Scientist: The target is a metal-binding protein from Halobacteriales: MSFGDRPLRDRPIPYCMRKQELVYLHGLLRQIREYYEREHGEPVQTPGYDTCDVSPTAIHRSKADQEEAVLTLLAELTESMEGRHQMSPDAD

The starting nanobody is: EVQLVESGGGLVQPGRSLTLSCAASGFTVSKAVMGWYRQAPGKQRELVAAILRSFKFPADSVKGRFTISRDNAKNSIYLQMNSLRPEDTALYYCAAYDNTSRMMYWGQGTQVTVSS

All structures and outcomes here are computed, not measured.

The first variant is Phe57His+Tyr97Phe, numbering sequentially along each chain. Binder Phe57 contacts target Ile32 and Tyr35, and binder Tyr97 contacts target Leu25, Leu71 and Leu74. How does binding shift, if at all?

Colleague: It isn't predicted to shift, so the start remains the current lead. The pose moves: His57 loses target Tyr35 and Phe97 loses target Leu25, while binder Leu52 gains target Thr78, perhaps compensating.

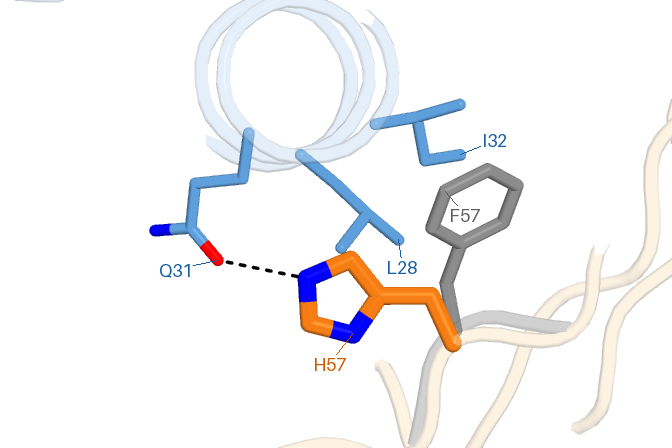
Phe57His near target Leu28, Gln31 and Ile32, with the old side chain gray, the new one orange and target residues blue. These views use one predicted model apiece and draw its polar contacts as dashes; the text goes by what most predictions agree on, which may be fewer bonds.

Scientist: Binder Pro58 rests on target Tyr35, Arg102 grazes target Leu71, and Met104 meets target Met17. Should we expect Pro58Leu+Arg102Ala+Met104Val to improve the binder?

Colleague: No, expect a decline. No reliable pose emerges to explain it, though valine may be too short to replace methionine in CDR3.

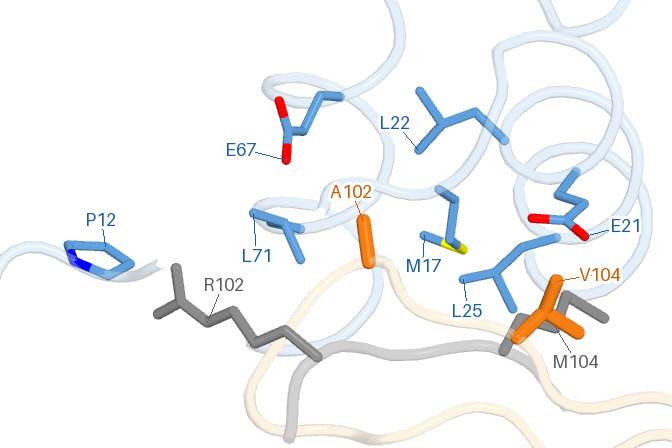
Met104Val and Arg102Ala, laid onto the earlier pose, near target Met17, Glu21 and Leu71.

Scientist: Pro58Leu+Tyr97Arg+Met104Asn changes the residues facing target Tyr35, the three leucines and Met17. Will the target be bound less tightly?

Colleague: Yes, far less tightly in the prediction, with no dependable pose. Placing a charge and a polar amide against nonpolar surface is plausibly costly.

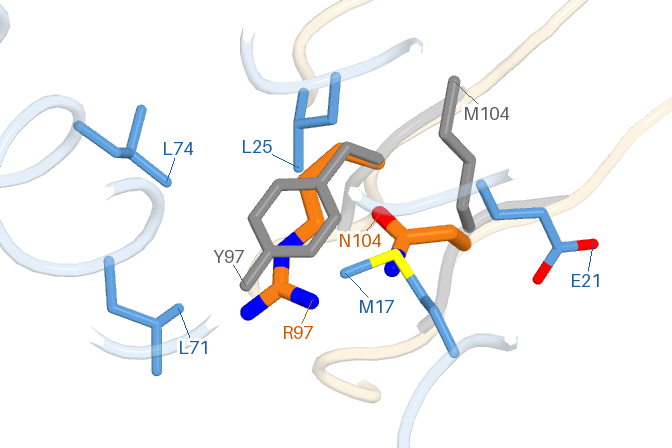
Tyr97Arg and Met104Asn, laid onto the earlier pose, near target Met17, Leu25 and Leu74.

Scientist: Binder Phe55 lies against target Tyr36 and Met81. How does binding shift with Phe55Tyr+Tyr97Ile, which also revisits the target's leucine patch?

Colleague: Predicted binding stays about level. In an altered pose, Tyr55 keeps both partners and Ile97 retains only target Leu25. Preserving a ring at 55 and hydrophobic character at 97 may suffice here.

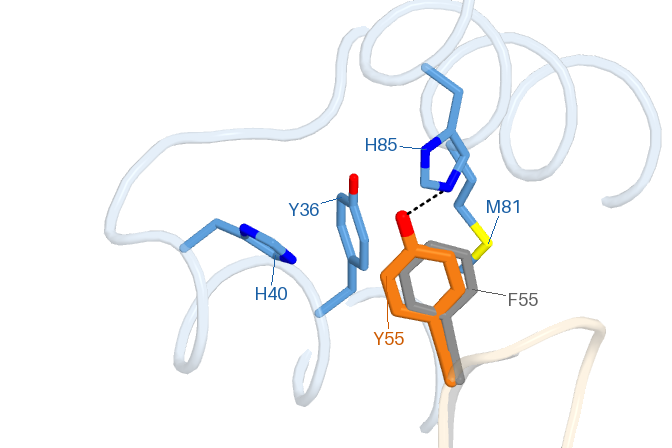
Phe55Tyr near target Tyr36, His40, Met81 and His85.

Scientist: In CDR2, Ile51 has no consistent target contact, while Phe57 sits on target Ile32 and Tyr35. Should we expect improvement from Ile51Arg+Phe57Asn?

Colleague: Yes, a large improvement is expected, and this becomes the current lead. Arg51 only brushes target Ile32, and Asn57 keeps the ring's partners. The binder repositions: Val33 gains target Leu25, and framework Tyr37 meets target Leu28 and hydrogen-bonds to the backbone of target Tyr24, though Arg53 stops packing against target Glu82. The benefit may lie in this new seating, but neither substitution can be credited alone.

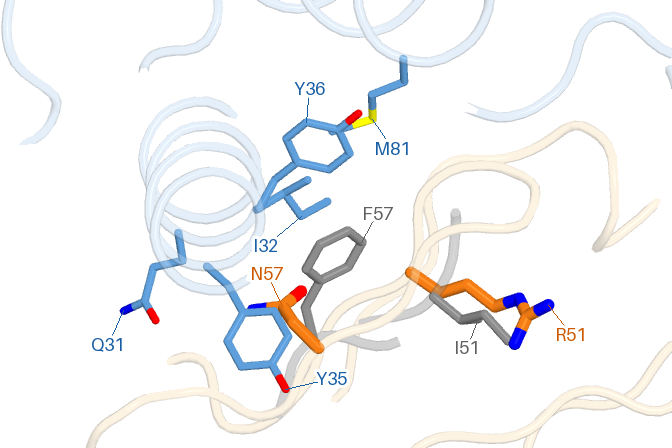
Phe57Asn and Ile51Arg near target Gln31, Ile32 and Tyr35.

Scientist: Ser54Thr+Asn57Trp replaces a serine without a steady partner and the asparagine on target Ile32 and Tyr35. Is binding looser?

Colleague: Yes, it is modelled as looser. Thr54 reaches target Ala91, and Trp57 adds packing and a backbone hydrogen bond with target Gln31. Binder Tyr37 loses its hydrogen bond, but the contacts don't clearly explain the decline.

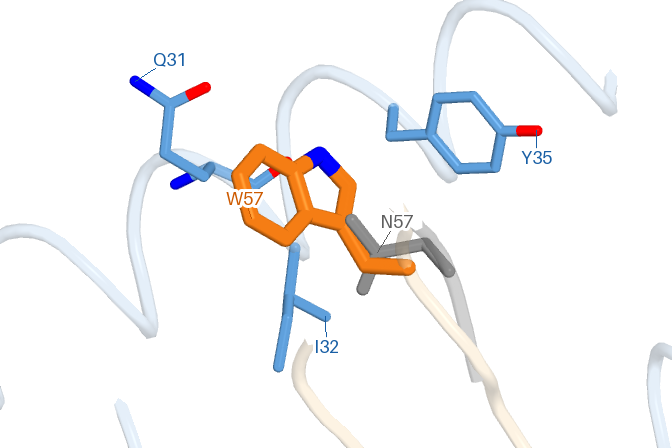
Asn57Trp near target Gln31, Ile32 and Tyr35.

Scientist: Binder Arg51 skims target Ile32, Leu52 contacts target Ile32, Leu74 and Met81, and Tyr97 now covers target Met17, Leu25 and Leu74. Does Arg51Lys+Leu52Ile+Tyr97Phe shift binding?

Colleague: The prediction shifts downward. Lys51 has no stable contact, Ile52 loses target Leu74, and Phe97 keeps its partners. Even conservative substitutions alter reach and branching, which may matter at 51 and 52.

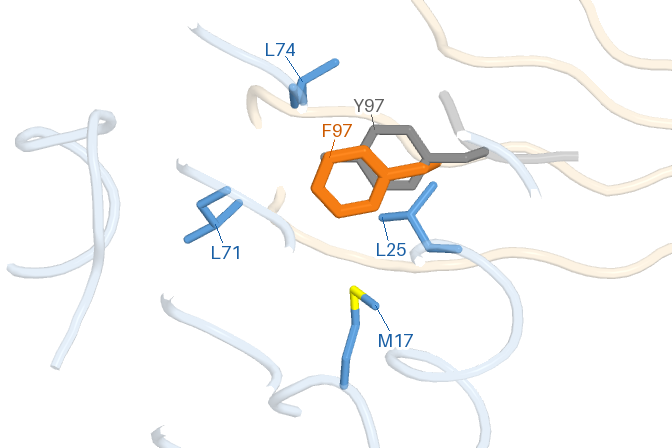
Tyr97Phe near target Met17, Leu25, Leu71 and Leu74.

Scientist: Binder Met34 hardly reaches target Leu28, and Asn99 leans on target Leu74. Would Met34Ser+Asn99Arg be an improvement?

Colleague: No, expect a decline. Both contacts persist, while binder Arg53 regains packing with target Glu82 and Met104 loses target Glu21. The cause is unclear, although this CDR1 methionine usually supports a nanobody's core, which serine might fill poorly.

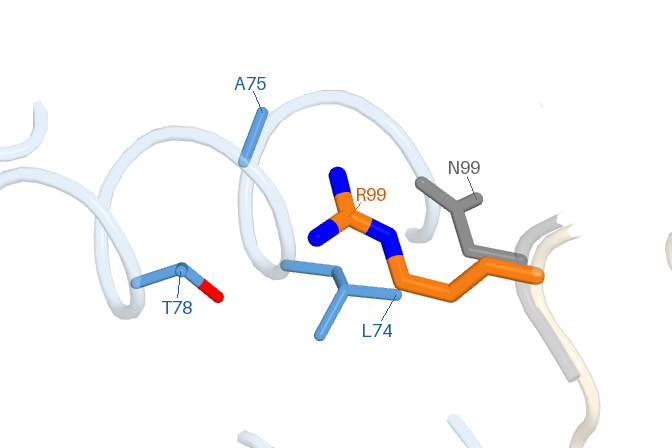
Asn99Arg near target Leu74, Ala75 and Thr78.

Scientist: Binder Val33 nestles among target Leu25, Leu28 and Leu74, Leu52 spans target Ile32, Leu74 and Met81, and Ala59 grazes target Gln31. Does Val33Thr+Leu52Ile+Ala59Lys weaken the hold?

Colleague: Yes, the predicted hold is far weaker, and the pose is uncertain. Threonine resembles valine in shape, but burying its hydroxyl among leucines could be one cost.

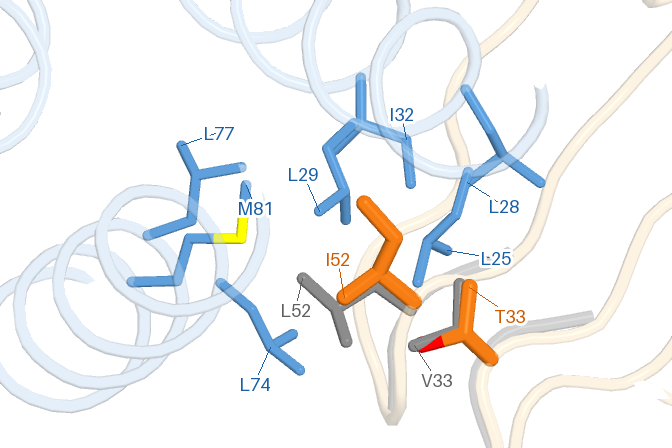
Val33Thr and Leu52Ile, laid onto the earlier pose, near target Leu25, Leu28, Leu74 and Met81.

Scientist: Val33Ile+Pro58Ala+Ala59Ile changes that same valine and alanine, plus the proline on target Tyr35. How does binding respond?

Colleague: Computed binding falls sharply. Ile33 loses target Leu25, Ala58 has no lasting contact, and Ile59 still only grazes target Gln31. Isoleucine may fit poorly at 33, and alanine may be too small at 58.

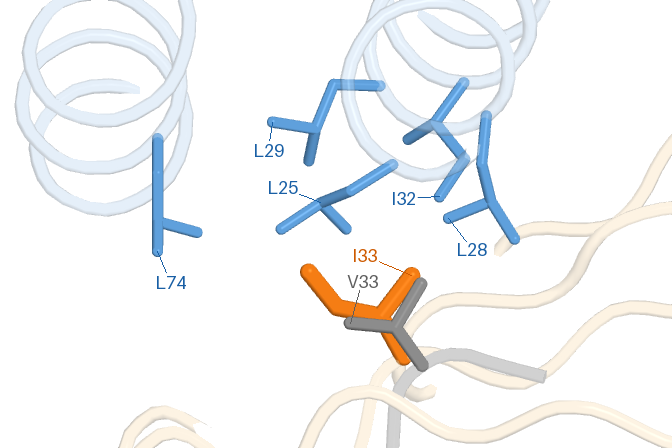
Val33Ile near target Leu25, Leu28, Leu29 and Leu74.

Scientist: Binder Ser54 lacks a regular partner, Asn57 touches target Ile32 and Tyr35, and Pro58 shares that tyrosine. Should Ser54Asn+Asn57Phe+Pro58Ile improve things?

Colleague: Yes, improvement is expected, making this the current lead, with Arg51 retained. Asn54 lightly touches target Met81 and Ala91, the restored Phe57 covers target Gln31, Ile32 and Tyr35, and Ile58 keeps target Tyr35. Binder Leu52, Arg53 and Lys63 gain target Leu77, Met81 and Tyr35, respectively. Broader packing may outweigh the loss of binder Tyr37's hydrogen bond, although the Trp57 variant makes similar trades and declines, so exact shape probably matters.

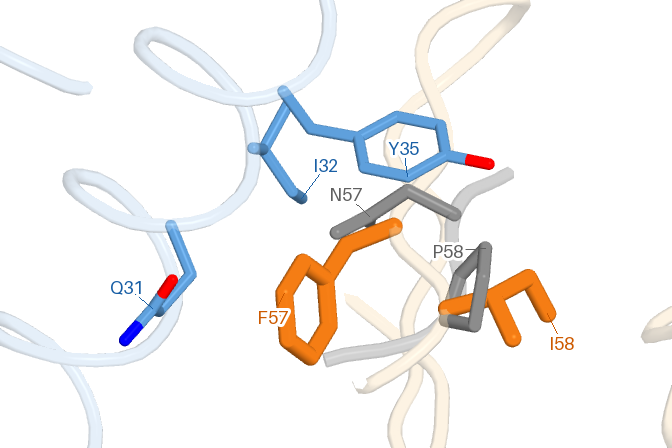
Asn57Phe and Pro58Ile near target Gln31, Ile32 and Tyr35.

Scientist: Now binder Arg51 brushes target Ile32 and Asp92, and Leu52 presses on target Leu74, Leu77 and Met81. Will the target be held less tightly after Arg51Phe+Leu52Val?

Colleague: Yes, less tightly, as modelled. Phe51 finds no steady partner, Val52 reaches only target Ile32, and binder Val33 loses target Leu25 and Leu29. Shortening the leucine may underfill its patch, though removing the arginine could also contribute.

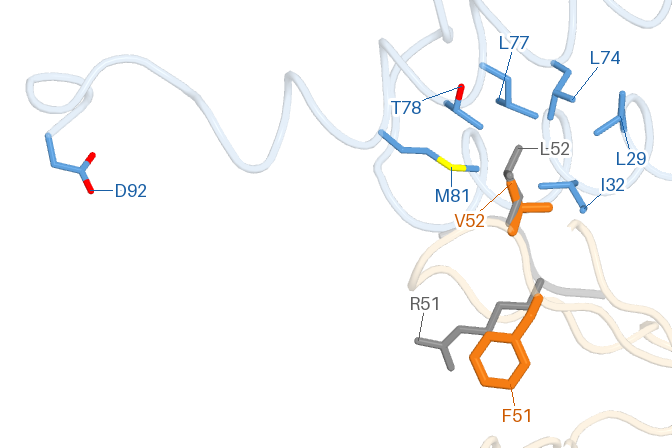
Leu52Val and Arg51Phe near target Ile32, Leu74, Leu77, Met81 and Asp92.

Scientist: Arg51Asn+Arg53Lys replaces that same arginine and the one lying on target Met81. Does binding move?

Colleague: It moves downward in the prediction. Asn51 skims target Ile32, while Lys53 meets target Thr78 and forms a salt bridge with target Glu82. Binder Tyr37 and Ile58 lose target Tyr24 and Tyr35, respectively, and the charge pair may not repay that packing.

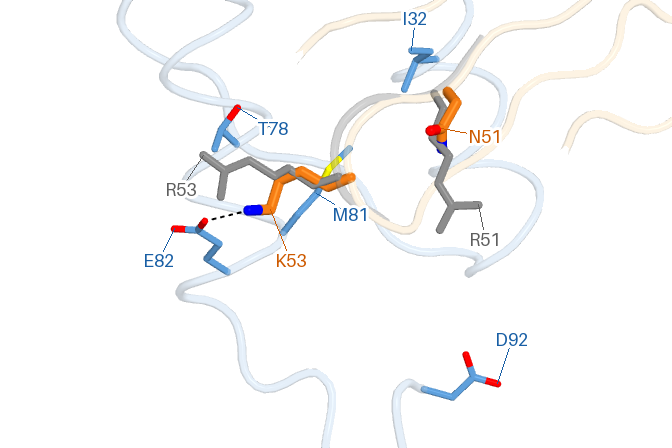
Arg53Lys and Arg51Asn near target Ile32, Thr78, Met81 and Glu82.

Scientist: Binder Phe55 sits among target Ile32, Tyr36, Leu77, Met81 and Arg84. Phe57 covers target Gln31, Ile32 and Tyr35, and Arg102 grazes target Met17 and Leu71. Should we expect a gain from Phe55Ile+Phe57Asp+Arg102Met?

Colleague: No, expect a steep decline. There is no trustworthy pose, but removing both rings and putting a carboxylate near target Ile32 would plausibly disrupt the hydrophobic interface.

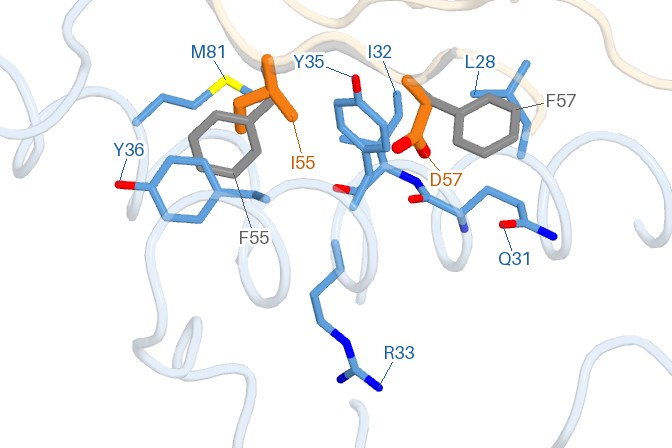
Phe55Ile and Phe57Asp, laid onto the earlier pose, near target Ile32, Tyr35, Tyr36 and Met81.

Scientist: Arg53His+Asn54Tyr+Phe57Trp changes two residues beside target Met81 and the ring over target Gln31, Ile32 and Tyr35. Is binding weaker?

Colleague: Yes, it is predicted to be much weaker. Tyr54 packs and hydrogen-bonds with target Met81 and His85, but His53 merely brushes target Thr78, Trp57 loses target Ile32, and binder Ile58 and Lys63 leave target Tyr35. The bulkier rings may gain peripheral contacts at the expense of central ones.

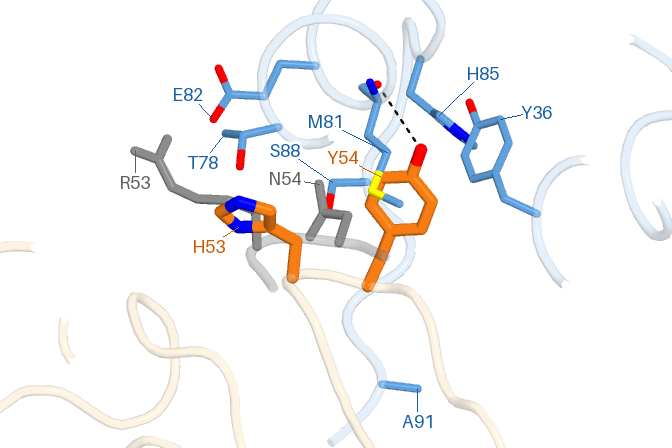
Asn54Tyr and Arg53His near target Thr78, Met81 and His85.

Scientist: Phe55Arg+Phe57Leu+Tyr97Met replaces both rings around target Ile32 and the tyrosine on target Met17, Leu25 and Leu74. How does binding shift, if at all?

Colleague: It is computed to drop a long way, without a reliable pose. Three aromatic surfaces disappear together, and a charge probably suits the largely nonpolar pocket around 55 poorly.

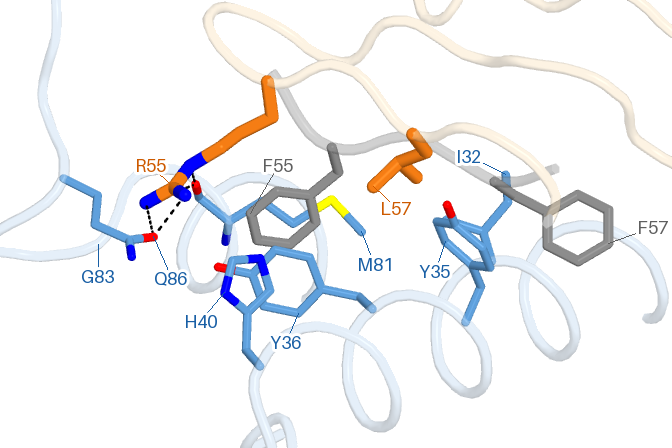
Phe55Arg and Phe57Leu near target Ile32, Tyr35, Tyr36 and Met81.

Scientist: Binder Val33 contacts target Leu25, Leu28 and Leu29, Ala50 contacts target Leu28 and Ile32, and Phe55 fills that pocket. Would Val33Trp+Ala50Phe+Phe55Met improve the binder?

Colleague: No, expect a large decline. The pose is unresolved, but two big rings replacing small residues could hold the binder away from the target helix.

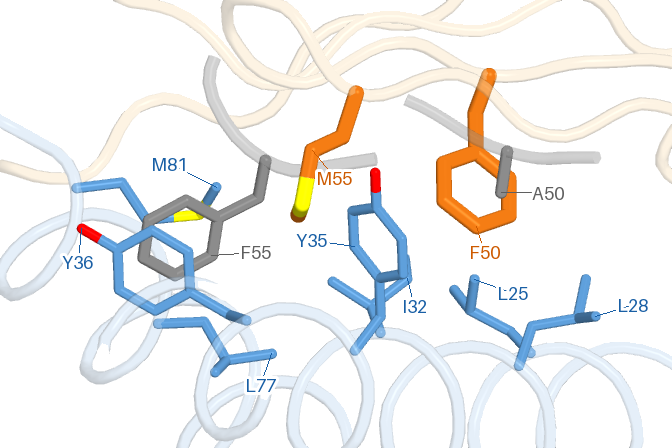
Phe55Met and Ala50Phe near target Leu28, Ile32, Tyr36 and Met81.

Scientist: Binder Ile58 rests on target Tyr35, Asn99 on target Leu74, and Met103 on target Tyr15 and Cys16. Will the target be bound less tightly after Ile58Pro+Asn99Met+Met103Asn?

Colleague: No, about equally tightly by prediction, so the current lead stays. Pro58 and Asn103 make only light contact, and Met99 keeps target Leu74. Binder Val33 and Tyr37 lose some packing, perhaps offset by Leu52 gaining target Ile32 and Thr78 and Arg53 forming a salt bridge with target Glu82.

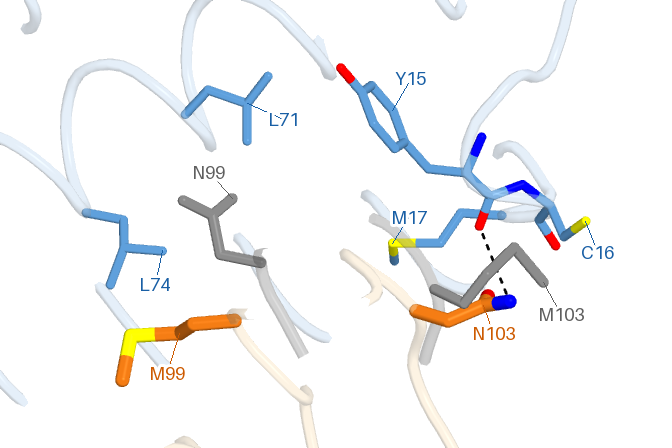
Met103Asn and Asn99Met near target Tyr15, Cys16, Met17 and Leu74.

Scientist: Which design ranks highest overall?

Colleague: The one carrying Ile51Arg+Ser54Asn+Pro58Ile relative to the start, which it far surpasses in predicted binding: EVQLVESGGGLVQPGRSLTLSCAASGFTVSKAVMGWYRQAPGKQRELVAARLRNFKFIADSVKGRFTISRDNAKNSIYLQMNSLRPEDTALYYCAAYDNTSRMMYWGQGTQVTVSS

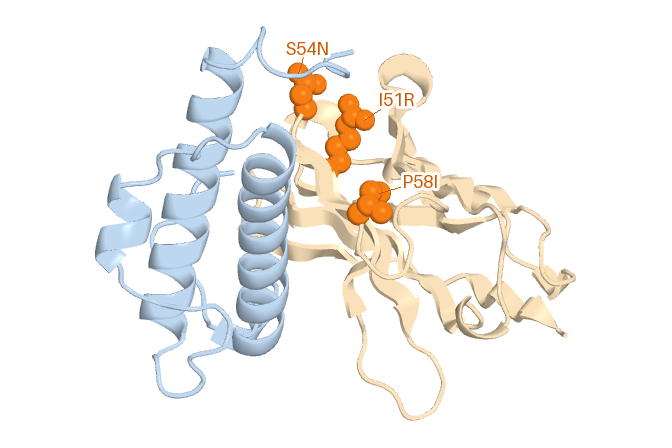
The whole final complex, with the target pale blue, the binder pale orange and side chains differing from the start as orange spheres.

Scientist: What does this target want from a binder?

Colleague: The predictions favor closely fitted hydrophobic packing on its helices. That means small Val33 and Ala50 beside target Leu28, Leu52 against target Leu74, Leu77 and Met81, and an aromatic at 55 between target Tyr36 and Met81. Binder Phe57 and Ile58 cover target Tyr35, though asparagine at 57 and proline at 58 also appear in leads. Position 97 seems to accept several largely nonpolar side chains. Framework Tyr37, Leu47 and Trp106 extend the packing around target Tyr24 and Leu28, while binder Asp60 and Lys63 form salt bridges with target Arg38 and Glu39.

They also favor keeping binder Arg51 despite its faint contacts, since every variant replacing it declines. They disfavor bulk at 33 and 50, polarity at 33, shorter or beta-branched residues at 52 and 104, tryptophan at 57, and charge at 55, 57 or 97. Because every variant combines substitutions, each of these preferences is an inference.